Scientist: Which surface of the target, a nicotinate (nicotinamide) nucleotide adenylyltransferase from Succinimonas, does this nanobody cover?

The target sequence is MIKLGILGGTFDPFHLGHLLILRESMKALSLDRAVVEPNFIPYYREQPVLSGDERLEICRLSVAGMPGVSVSDREVRRGVYTPTYSLLREIRAAEPDTAPVFIIGMDSFLYLHKWQNGPGIPEAGNLAVLKRPGYILKPETLPPELRAIYEKYRAPDNRVTAHSGQIFFLDTPETDISATRIRNLLRRGDLAEAGKYLAPAALPRIDEILKQRLTRSDSGE

The starting binder is QVQLQESGGGLVQAGGSLRLSCAASGSTSRIFGMGWYRQAPGKEREQVAGIYRNGITEYADSVKGRFTISRDNDTVYLQMNSLKPEDTAVYYCAALALVSDDSAAEVEYWGQGTQVTVSS

Predicted starting complex, target first:
Amino acid sequence: MIKLGILGGTFDPFHLGHLLILRESMKALSLDRAVVEPNFIPYYREQPVLSGDERLEICRLSVAGMPGVSVSDREVRRGVYTPTYSLLREIRAAEPDTAPVFIIGMDSFLYLHKWQNGPGIPEAGNLAVLKRPGYILKPETLPPELRAIYEKYRAPDNRVTAHSGQIFFLDTPETDISATRIRNLLRRGDLAEAGKYLAPAALPRIDEILKQRLTRSDSGE
Amino acid sequence: QVQLQESGGGLVQAGGSLRLSCAASGSTSRIFGMGWYRQAPGKEREQVAGIYRNGITEYADSVKGRFTISRDNDTVYLQMNSLKPEDTAVYYCAALALVSDDSAAEVEYWGQGTQVTVSS
């Protein structure tokens, strides 16, 4: 059984916090592989800094030094958002010997019952829940539906033993890196400060992308 | 915390038209999709139409060619033409949003619903 971590997100841009999450999750669960899954759909109101293809490229540069980590272009290439429930089912259908582990923060777990097909997600795959600053799990205070999910699927240890039905609560380092803050720095041209939070291998390409936009905007092309 | 407010439901004769609207308010910056669902008595809730930022739309087969979804910022509209008695249902607005930039967790927000009744 191949243990596959899945890290989904917008990744505009991918940052060092994402690298930490991947490294710590793969170690804690003894994952064989992990895939970075950039989503397609930008927010209605906020303009992205990076295009879909640019986000893919920056993700690939950022994880190039991590054995067993790849970047999927499936959502960007489709041009349609794939709900987590559907994504897990697709992976299991395509890779029957693979046990997927979808990696999320505590902030996301606390809303799991409100996700699209949220109660069904633990039957479609496994979950790994990481600590986030300001988000504390207190089982006795969970809404009843979420508490039922927690009690049914919580794993007693960090051993991935099934293709689905396990929720792992990991004791991993917390990170306070924000893609929103990085985007604001990049929009202001402050790559020196933004670069402190980005993979060094990605910096030259991010710098090039930003310069290309300024050149096109100035020329009116 | 997204709140959805529907309007435009009501009673109409078969062959008639209605326009539903749904305004999103609150923490709307992470919304990436909105749409309409309906539930007739004794049936399961079904998607009617959806729209994403890039203009991609989705429609149930039963409403293609009769219903049109559109969007203006955080407000979506459903133009319903050539209405049939089987379109009678409570229509719910829904919004999909990510919890944070560092999450692929898509949360569904729901409106209270608006009744559409099509008389023969």

Colleague: A patch of loops and helices, engaged mainly by CDR3, with CDR1 and CDR2 alongside. Every structure and binding effect here is computed, not measured. Numbering runs sequentially along each chain, with no antibody scheme. All mutations are in the binder, and each design is compared with the parent sequence, the best so far.

Scientist: How would T28F with I31L change the binder's engagement with the target?

Colleague: It weakens predicted engagement. In CDR1, Thr28 has no stable contact and Ile31 only grazes target Tyr44. The mutant cannot be placed with confidence, so contacts offer no explanation. The parent sequence stays.

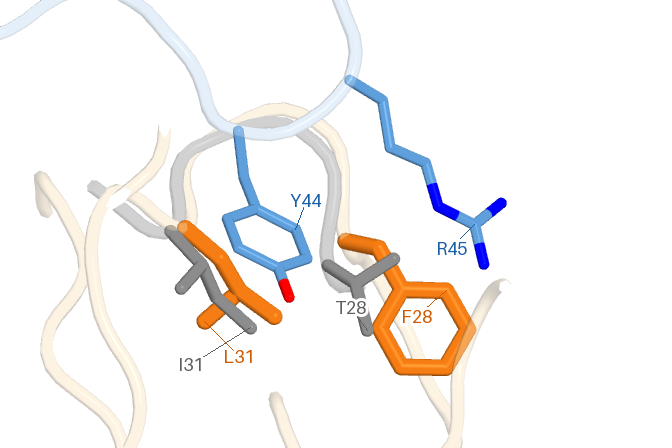
I31L and T28F near target Tyr44 and Arg45, with old side chains gray, new ones orange and target residues blue. Throughout, dashed lines are the polar contacts of just the one model drawn; the text counts only contacts that most of the models share.

Scientist: True or false: D102E makes it a weaker binder.

Colleague: False; predicted binding barely shifts. Asp102 in CDR3 hydrogen-bonds to target His15 and His18. The longer glutamate keeps those bonds and reaches target Arg132, Ser178 and the Ala179 backbone. The extra reach brings no evident benefit, so Asp102 remains.

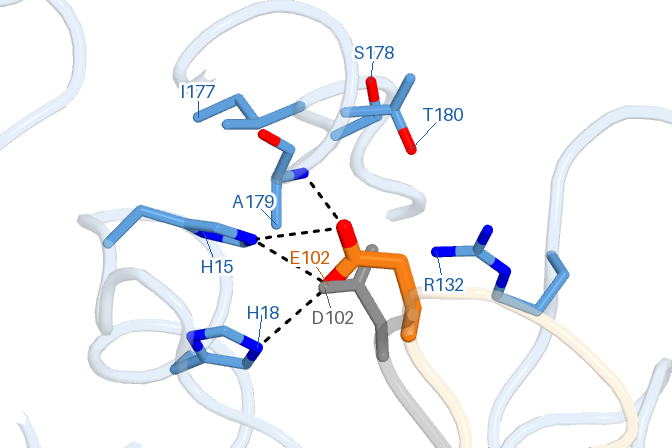
D102E with target His15, His18, Arg132, Ser178 and Ala179.

Scientist: Does V107I strengthen the binder's hold?

Colleague: No, predicted binding stays roughly where it was. Val107 in CDR3 rests against target Tyr111 and Lys114, while isoleucine keeps only Tyr111. Binder Asp101 also loses its bond to the target Thr180 backbone. A little more hydrocarbon here seems to add nothing, and valine stays.

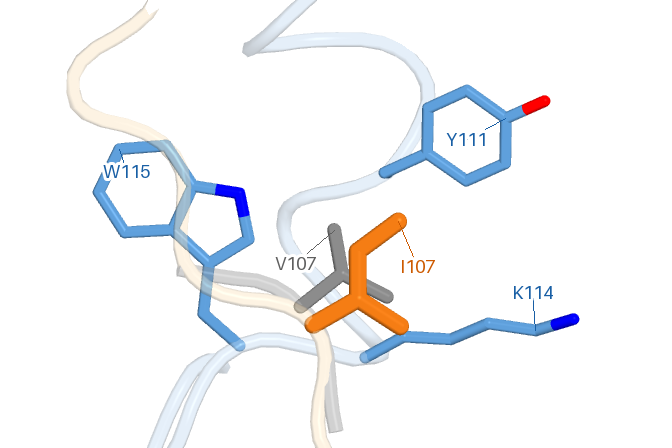
V107I with target Tyr111, Lys114 and Trp115.

Scientist: Is V99L beneficial, detrimental or neutral?

Colleague: Beneficial, by prediction, and it joins the parent sequence. Val99 in CDR3 lies against target Asp107, Ser108 and Tyr111, whereas leucine's packing centres on Tyr111. Binder Leu96 gains contact with target Gln116, while Asp101 loses its bond to the target Thr180 backbone. Leucine may fit the aromatic ring better, but the contacts alone don't explain the gain.

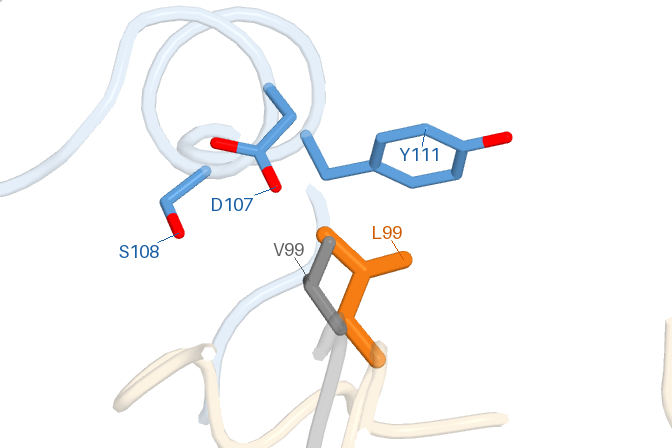
V99L with target Asp107, Ser108 and Tyr111.

Scientist: What do A104S, A105E and E108W together do to engagement?

Colleague: They strengthen it in the prediction, and all three CDR3 mutations carry forward. Ala104 sits against target Gly8 and Phe102; in the shifted pose, Ser104 hydrogen-bonds to target Asn39 and, through its backbone, Arg45. Ala105 touches target Ser108 and Trp115; Glu105 keeps Trp115 and bonds to Thr84. Trp108 preserves the backbone bond to target Lys114 but gives up the glutamate's contact with Gln116.

Binder Phe32 also leaves target Tyr81 and settles against Tyr44 and Arg45, with binder Tyr52 joining it on Tyr44. Supplying hydrogen-bond partners that alanine lacks plausibly helps, though no single mutation can take the credit.

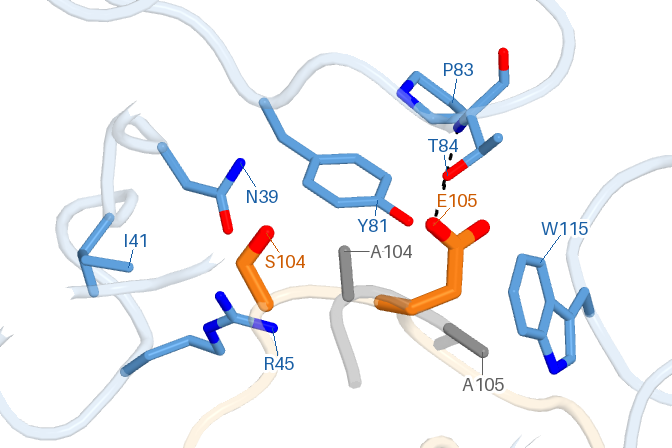
A104S and A105E with target Asn39, Arg45, Thr84 and Trp115, the old binder laid onto the new pose.

Scientist: True or false: Y52F with E105L weakens binding.

Colleague: True, predicted binding becomes far weaker, and neither is kept. Tyr52 in CDR2 leans on target Tyr44, and Glu105 bonds to target Thr84 beside Trp115. Phenylalanine lacks the hydroxyl, and leucine cannot make that side-chain bond. Lost polar groups may be responsible, but no reliable pose emerges to show it.

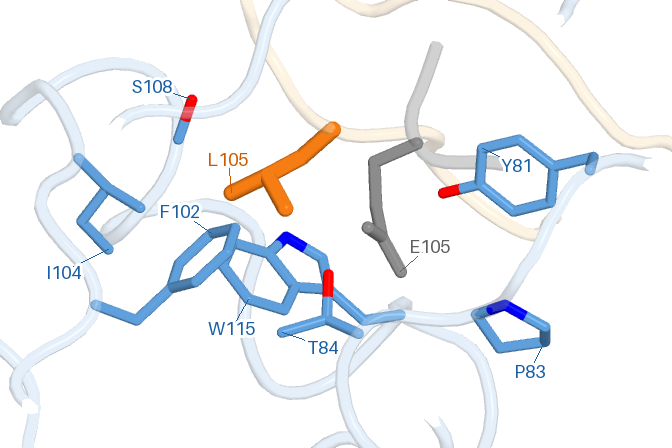
E105L with target Tyr81, Thr84 and Trp115.

Scientist: Do F32V, L99F and Y109W tighten the hold?

Colleague: No, predicted binding gets weaker, so the parent sequence stands. In CDR1, valine keeps target Arg45 but loses Phe32's contact with Tyr44. Phe99 touches the same target residues that leucine now does: Ser108, Tyr111 and Trp115. At the end of CDR3, Trp109 adds target Tyr111 to tyrosine's Lys114 contact, while binder Trp108 loses its backbone bond to Lys114. Either loss could matter.

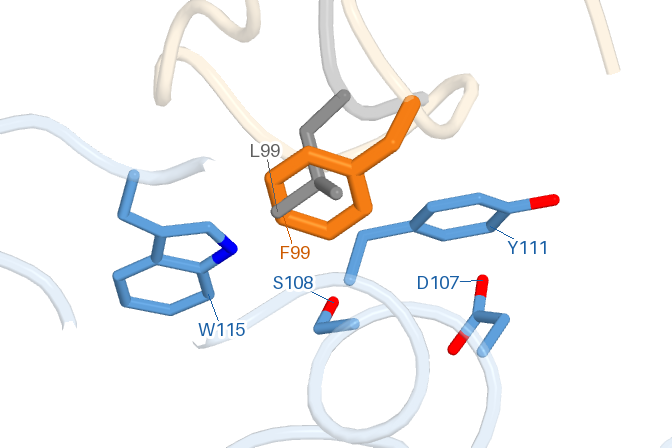
L99F with target Asp107, Ser108, Tyr111 and Trp115.

Scientist: Which label fits S103L, E105P and V107I: beneficial, detrimental or neutral?

Colleague: Strongly detrimental, as modelled, and all are dropped. Ser103 in CDR3 only brushes target Thr10, whereas leucine lodges against Leu7. Pro105 touches target Ser108 in place of glutamate's Thr84 bond and Trp115 contact. Ile107 trades target Lys114 and Trp115 for Tyr111. The pose shifts, taking binder Phe32 off target Arg45 and binder Tyr52 off target Tyr44. Added bulk and a rigid proline may reshape the loop.

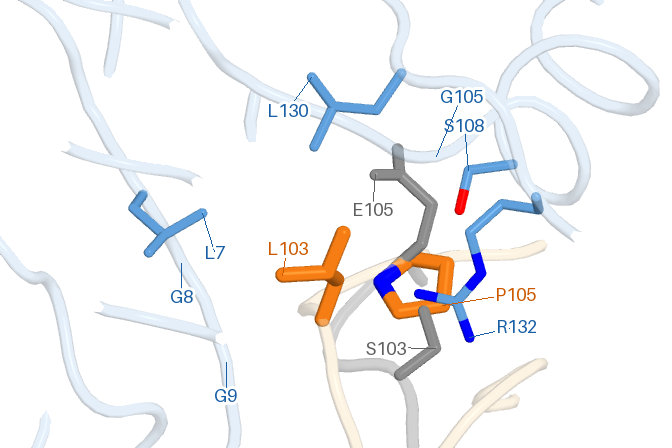
S103L and E105P with target Leu7, Gly8, Gly9 and Ser108, the old binder laid onto the new pose.

Scientist: How would Y52R, E58D and Y109N change engagement?

Colleague: They greatly weaken predicted engagement and are not kept. Arg52 still lies against target Tyr44, though without an aromatic ring. Shortening Glu58 in CDR2 removes its faint contact with target Tyr43, and Asn109 scarcely reaches target Lys114, which tyrosine covers. Giving up two rings may be the cost, though the effects cannot be separated.

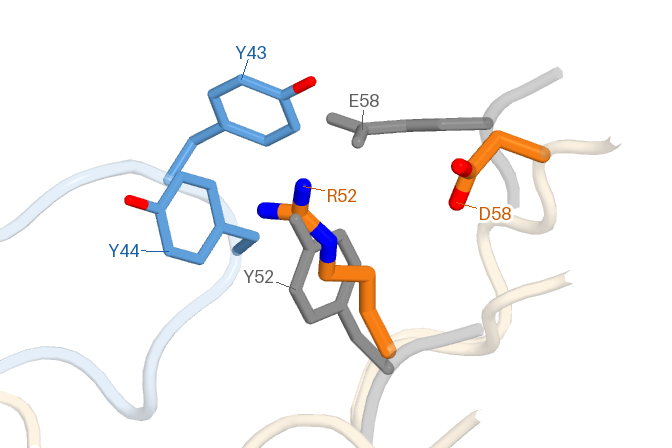
Y52R and E58D with target Tyr43 and Tyr44.

Scientist: True or false: L98T makes it a weaker binder.

Colleague: False, it becomes a stronger binder in the prediction, and Thr98 enters the parent sequence. Leu98 in CDR3 presses against target Arg45, which threonine hardly touches. Binder Asp101 gains a hydrogen bond to target Thr180. Perhaps a smaller, polar side chain suits the arginine's surroundings and lets the loop settle.

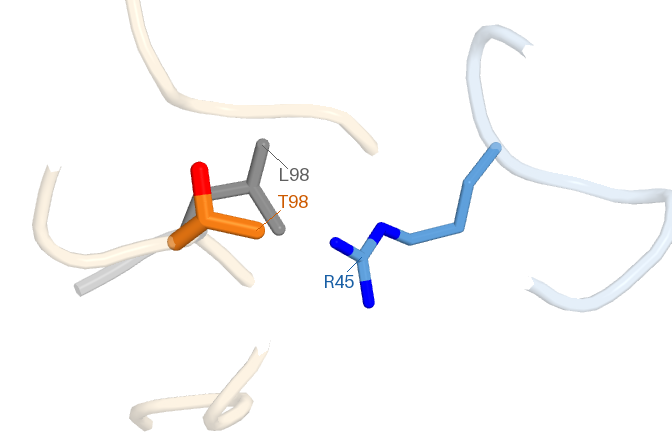
L98T beside target Arg45.

Scientist: Does V107Q with Y109W strengthen the hold?

Colleague: Yes, it strengthens predicted binding, and both carry forward. Val107 touches target Lys114 and Trp115, and Tyr109 touches Lys114. Gln107 and Trp109 each cover both Tyr111 and Lys114, while binder Leu99 trades target Trp115 for Asp107. A longer side chain and a broader ring plausibly cover this helix better. Y109W also appears in an earlier, poorer design, so the credit belongs to the pair.

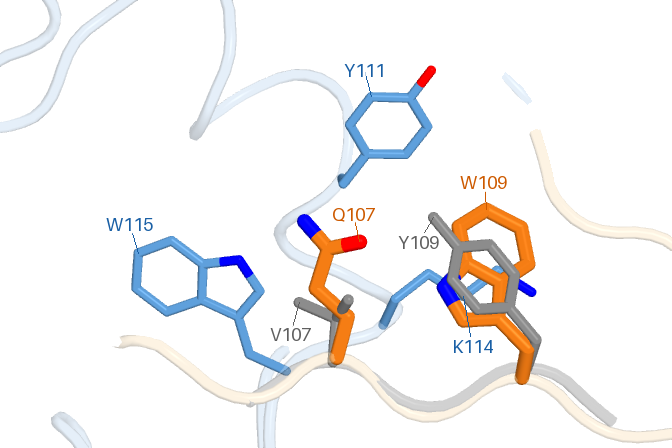
V107Q and Y109W with target Tyr111, Lys114 and Trp115.

Scientist: Is F32Y with L99T beneficial, detrimental or neutral?

Colleague: Detrimental, by prediction, so nothing changes in the parent sequence. Tyr32 keeps phenylalanine's packing on target Tyr44 and Arg45 and adds a hydrogen bond to Arg45. Thr99 keeps target Ser108 and gains Trp115, but loses Asp107 and Tyr111. Binder Glu105 also loses a bond to target Tyr81. The new bond may not repay those losses.

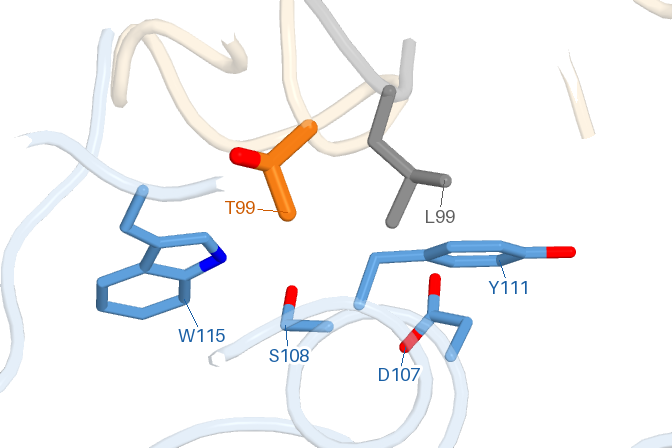
L99T with target Asp107, Ser108, Tyr111 and Trp115.

Scientist: How would F32M alone change engagement?

Colleague: It sharply weakens predicted engagement, so Phe32 stays. Methionine keeps target Arg45 but loses Tyr44, as valine does. The pose shifts, breaking the bonds from binder Asn54 to the target Tyr43 backbone and from binder Glu105 to target Tyr81. A flat ring here seems to brace the interface in a way a flexible chain cannot.

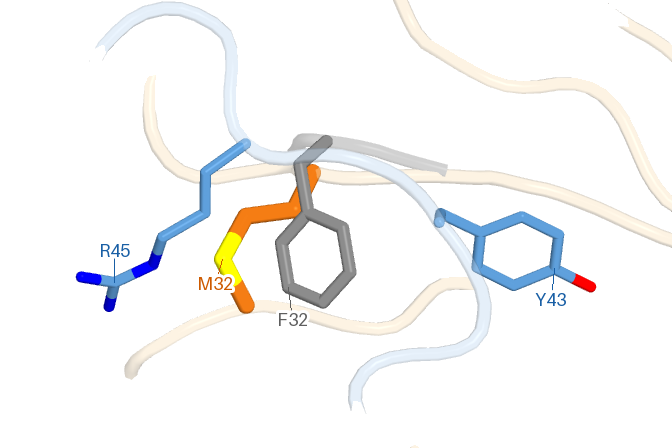
F32M with target Tyr43 and Arg45, the old binder laid onto the new pose.

Scientist: True or false: N54G, L99M and E106G together weaken binding.

Colleague: True, it is predicted to be far weaker, and none is kept. Asn54 in CDR2 bonds to the target Tyr43 backbone and touches Tyr44; glycine does neither. Met99 only skims target Tyr111, losing leucine's packing. Glu106 in CDR3 forms a salt bridge with target Arg45, a hydrogen bond to Tyr44 and a backbone bond to Tyr81. Gly106 loses them all. Any of these losses could contribute.

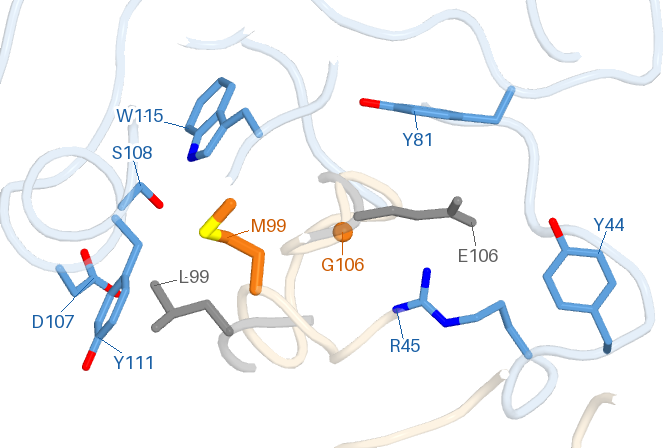
E106G and L99M with target Tyr44, Arg45, Tyr81 and Tyr111.

Scientist: Does N54M with E106I strengthen the hold?

Colleague: No, predicted binding gets much weaker, and the parent sequence stands. Met54 loses asparagine's contacts with target Tyr43 and Tyr44. Ile106 retains the packing and backbone bond at target Tyr81, but cannot supply the salt bridge or the Tyr44 bond. Binder Glu105 also loses its bond to target Tyr81. Hydrophobic bulk appears a poor substitute for these polar links.

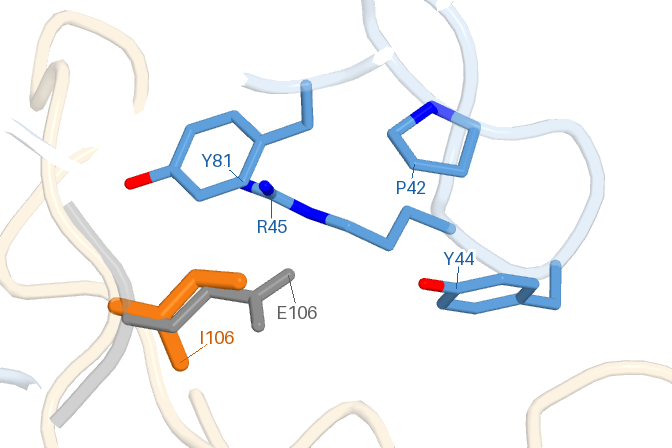
E106I with target Pro42, Tyr44, Arg45 and Tyr81.

Scientist: Which label would you give E106K alone?

Colleague: Severely detrimental, as computed, so Glu106 remains. Lysine replaces the acid paired with target Arg45 with a positive charge. Repulsion is plausible, though the mutant has no dependable pose. With the glycine and isoleucine designs, this suggests that losing the carboxylate is itself costly.

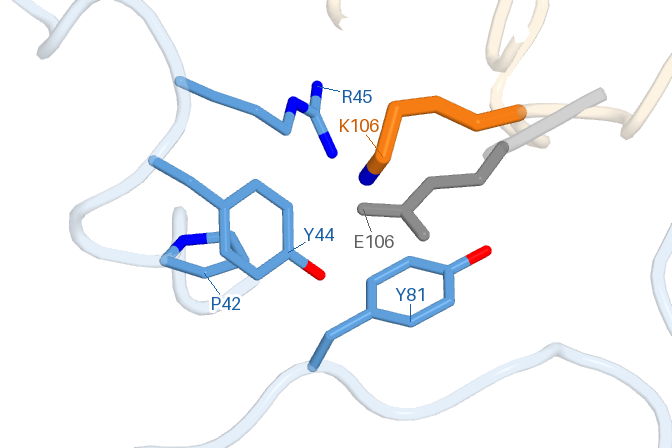
E106K with target Tyr44, Arg45 and Tyr81, the variant laid onto the earlier design's pose.

Scientist: How would D102Y with Q107V change engagement?

Colleague: It greatly weakens predicted engagement, and neither is kept. Asp102 now makes a backbone-to-backbone bond with target Thr10. Tyrosine loses that, instead touching target His15, His18 and Arg132 and bonding to the Ile177 backbone. Val107 trades glutamine's contact with target Tyr111 for Trp115. The bulky ring may displace the loop, but the two effects are not separable.

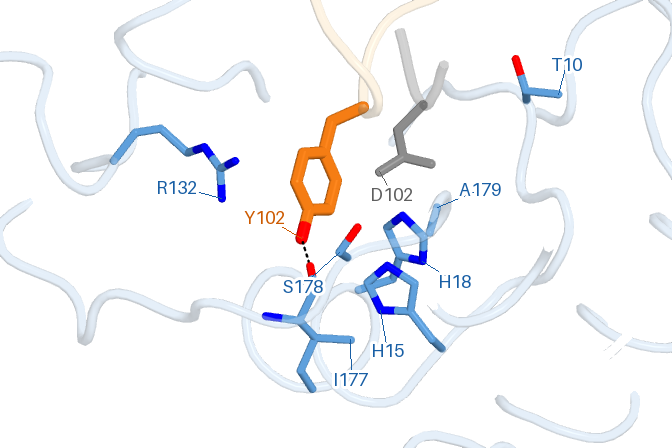
D102Y with target Thr10, His15, His18, Arg132 and Ile177.

Scientist: Which design is best overall?

Colleague: The one carrying L98T, V99L, A104S, A105E, V107Q, E108W and Y109W, all in CDR3. It is predicted to bind far better than the start, with a confidently modelled interface.

Its sequence is QVQLQESGGGLVQAGGSLRLSCAASGSTSRIFGMGWYRQAPGKEREQVAGIYRNGITEYADSVKGRFTISRDNDTVYLQMNSLKPEDTAVYYCAALATLSDDSSEEQWWWGQGTQVTVSS

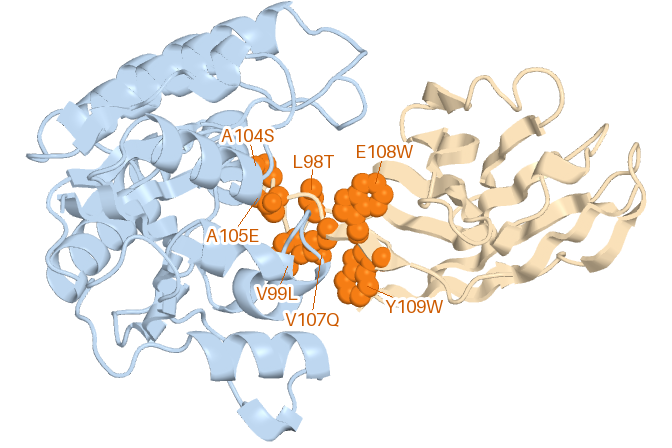
The final complex, target pale blue and binder pale orange, with side chains that differ from the start as orange spheres.

Scientist: So what does this target want from a binder?

Colleague: At target Tyr43, Tyr44 and Arg45, the predictions favor an aromatic ring at binder position 32, an acid at 106 and the smaller, polar threonine at 98, each supported by a single mutation. Binder Tyr52 and Asn54 complete that patch, though their evidence comes from combinations.

Within CDR3, they favor hydrogen-bond partners: Ser104 for target Asn39, Glu105 for target Tyr81 and Thr84, and Asp101 for target Thr180. Along target Tyr111 and Lys114, they favor Leu99, the Gln107 and Trp109 pair, and an intact backbone bond from position 108.

They argue against losing the ring at 32 or the negative charge at 106 and, less certainly, against hydrophobic replacements at 54 and 105 or bulky ones at 102 and 103. Extra contacts alone do not reliably improve predicted binding.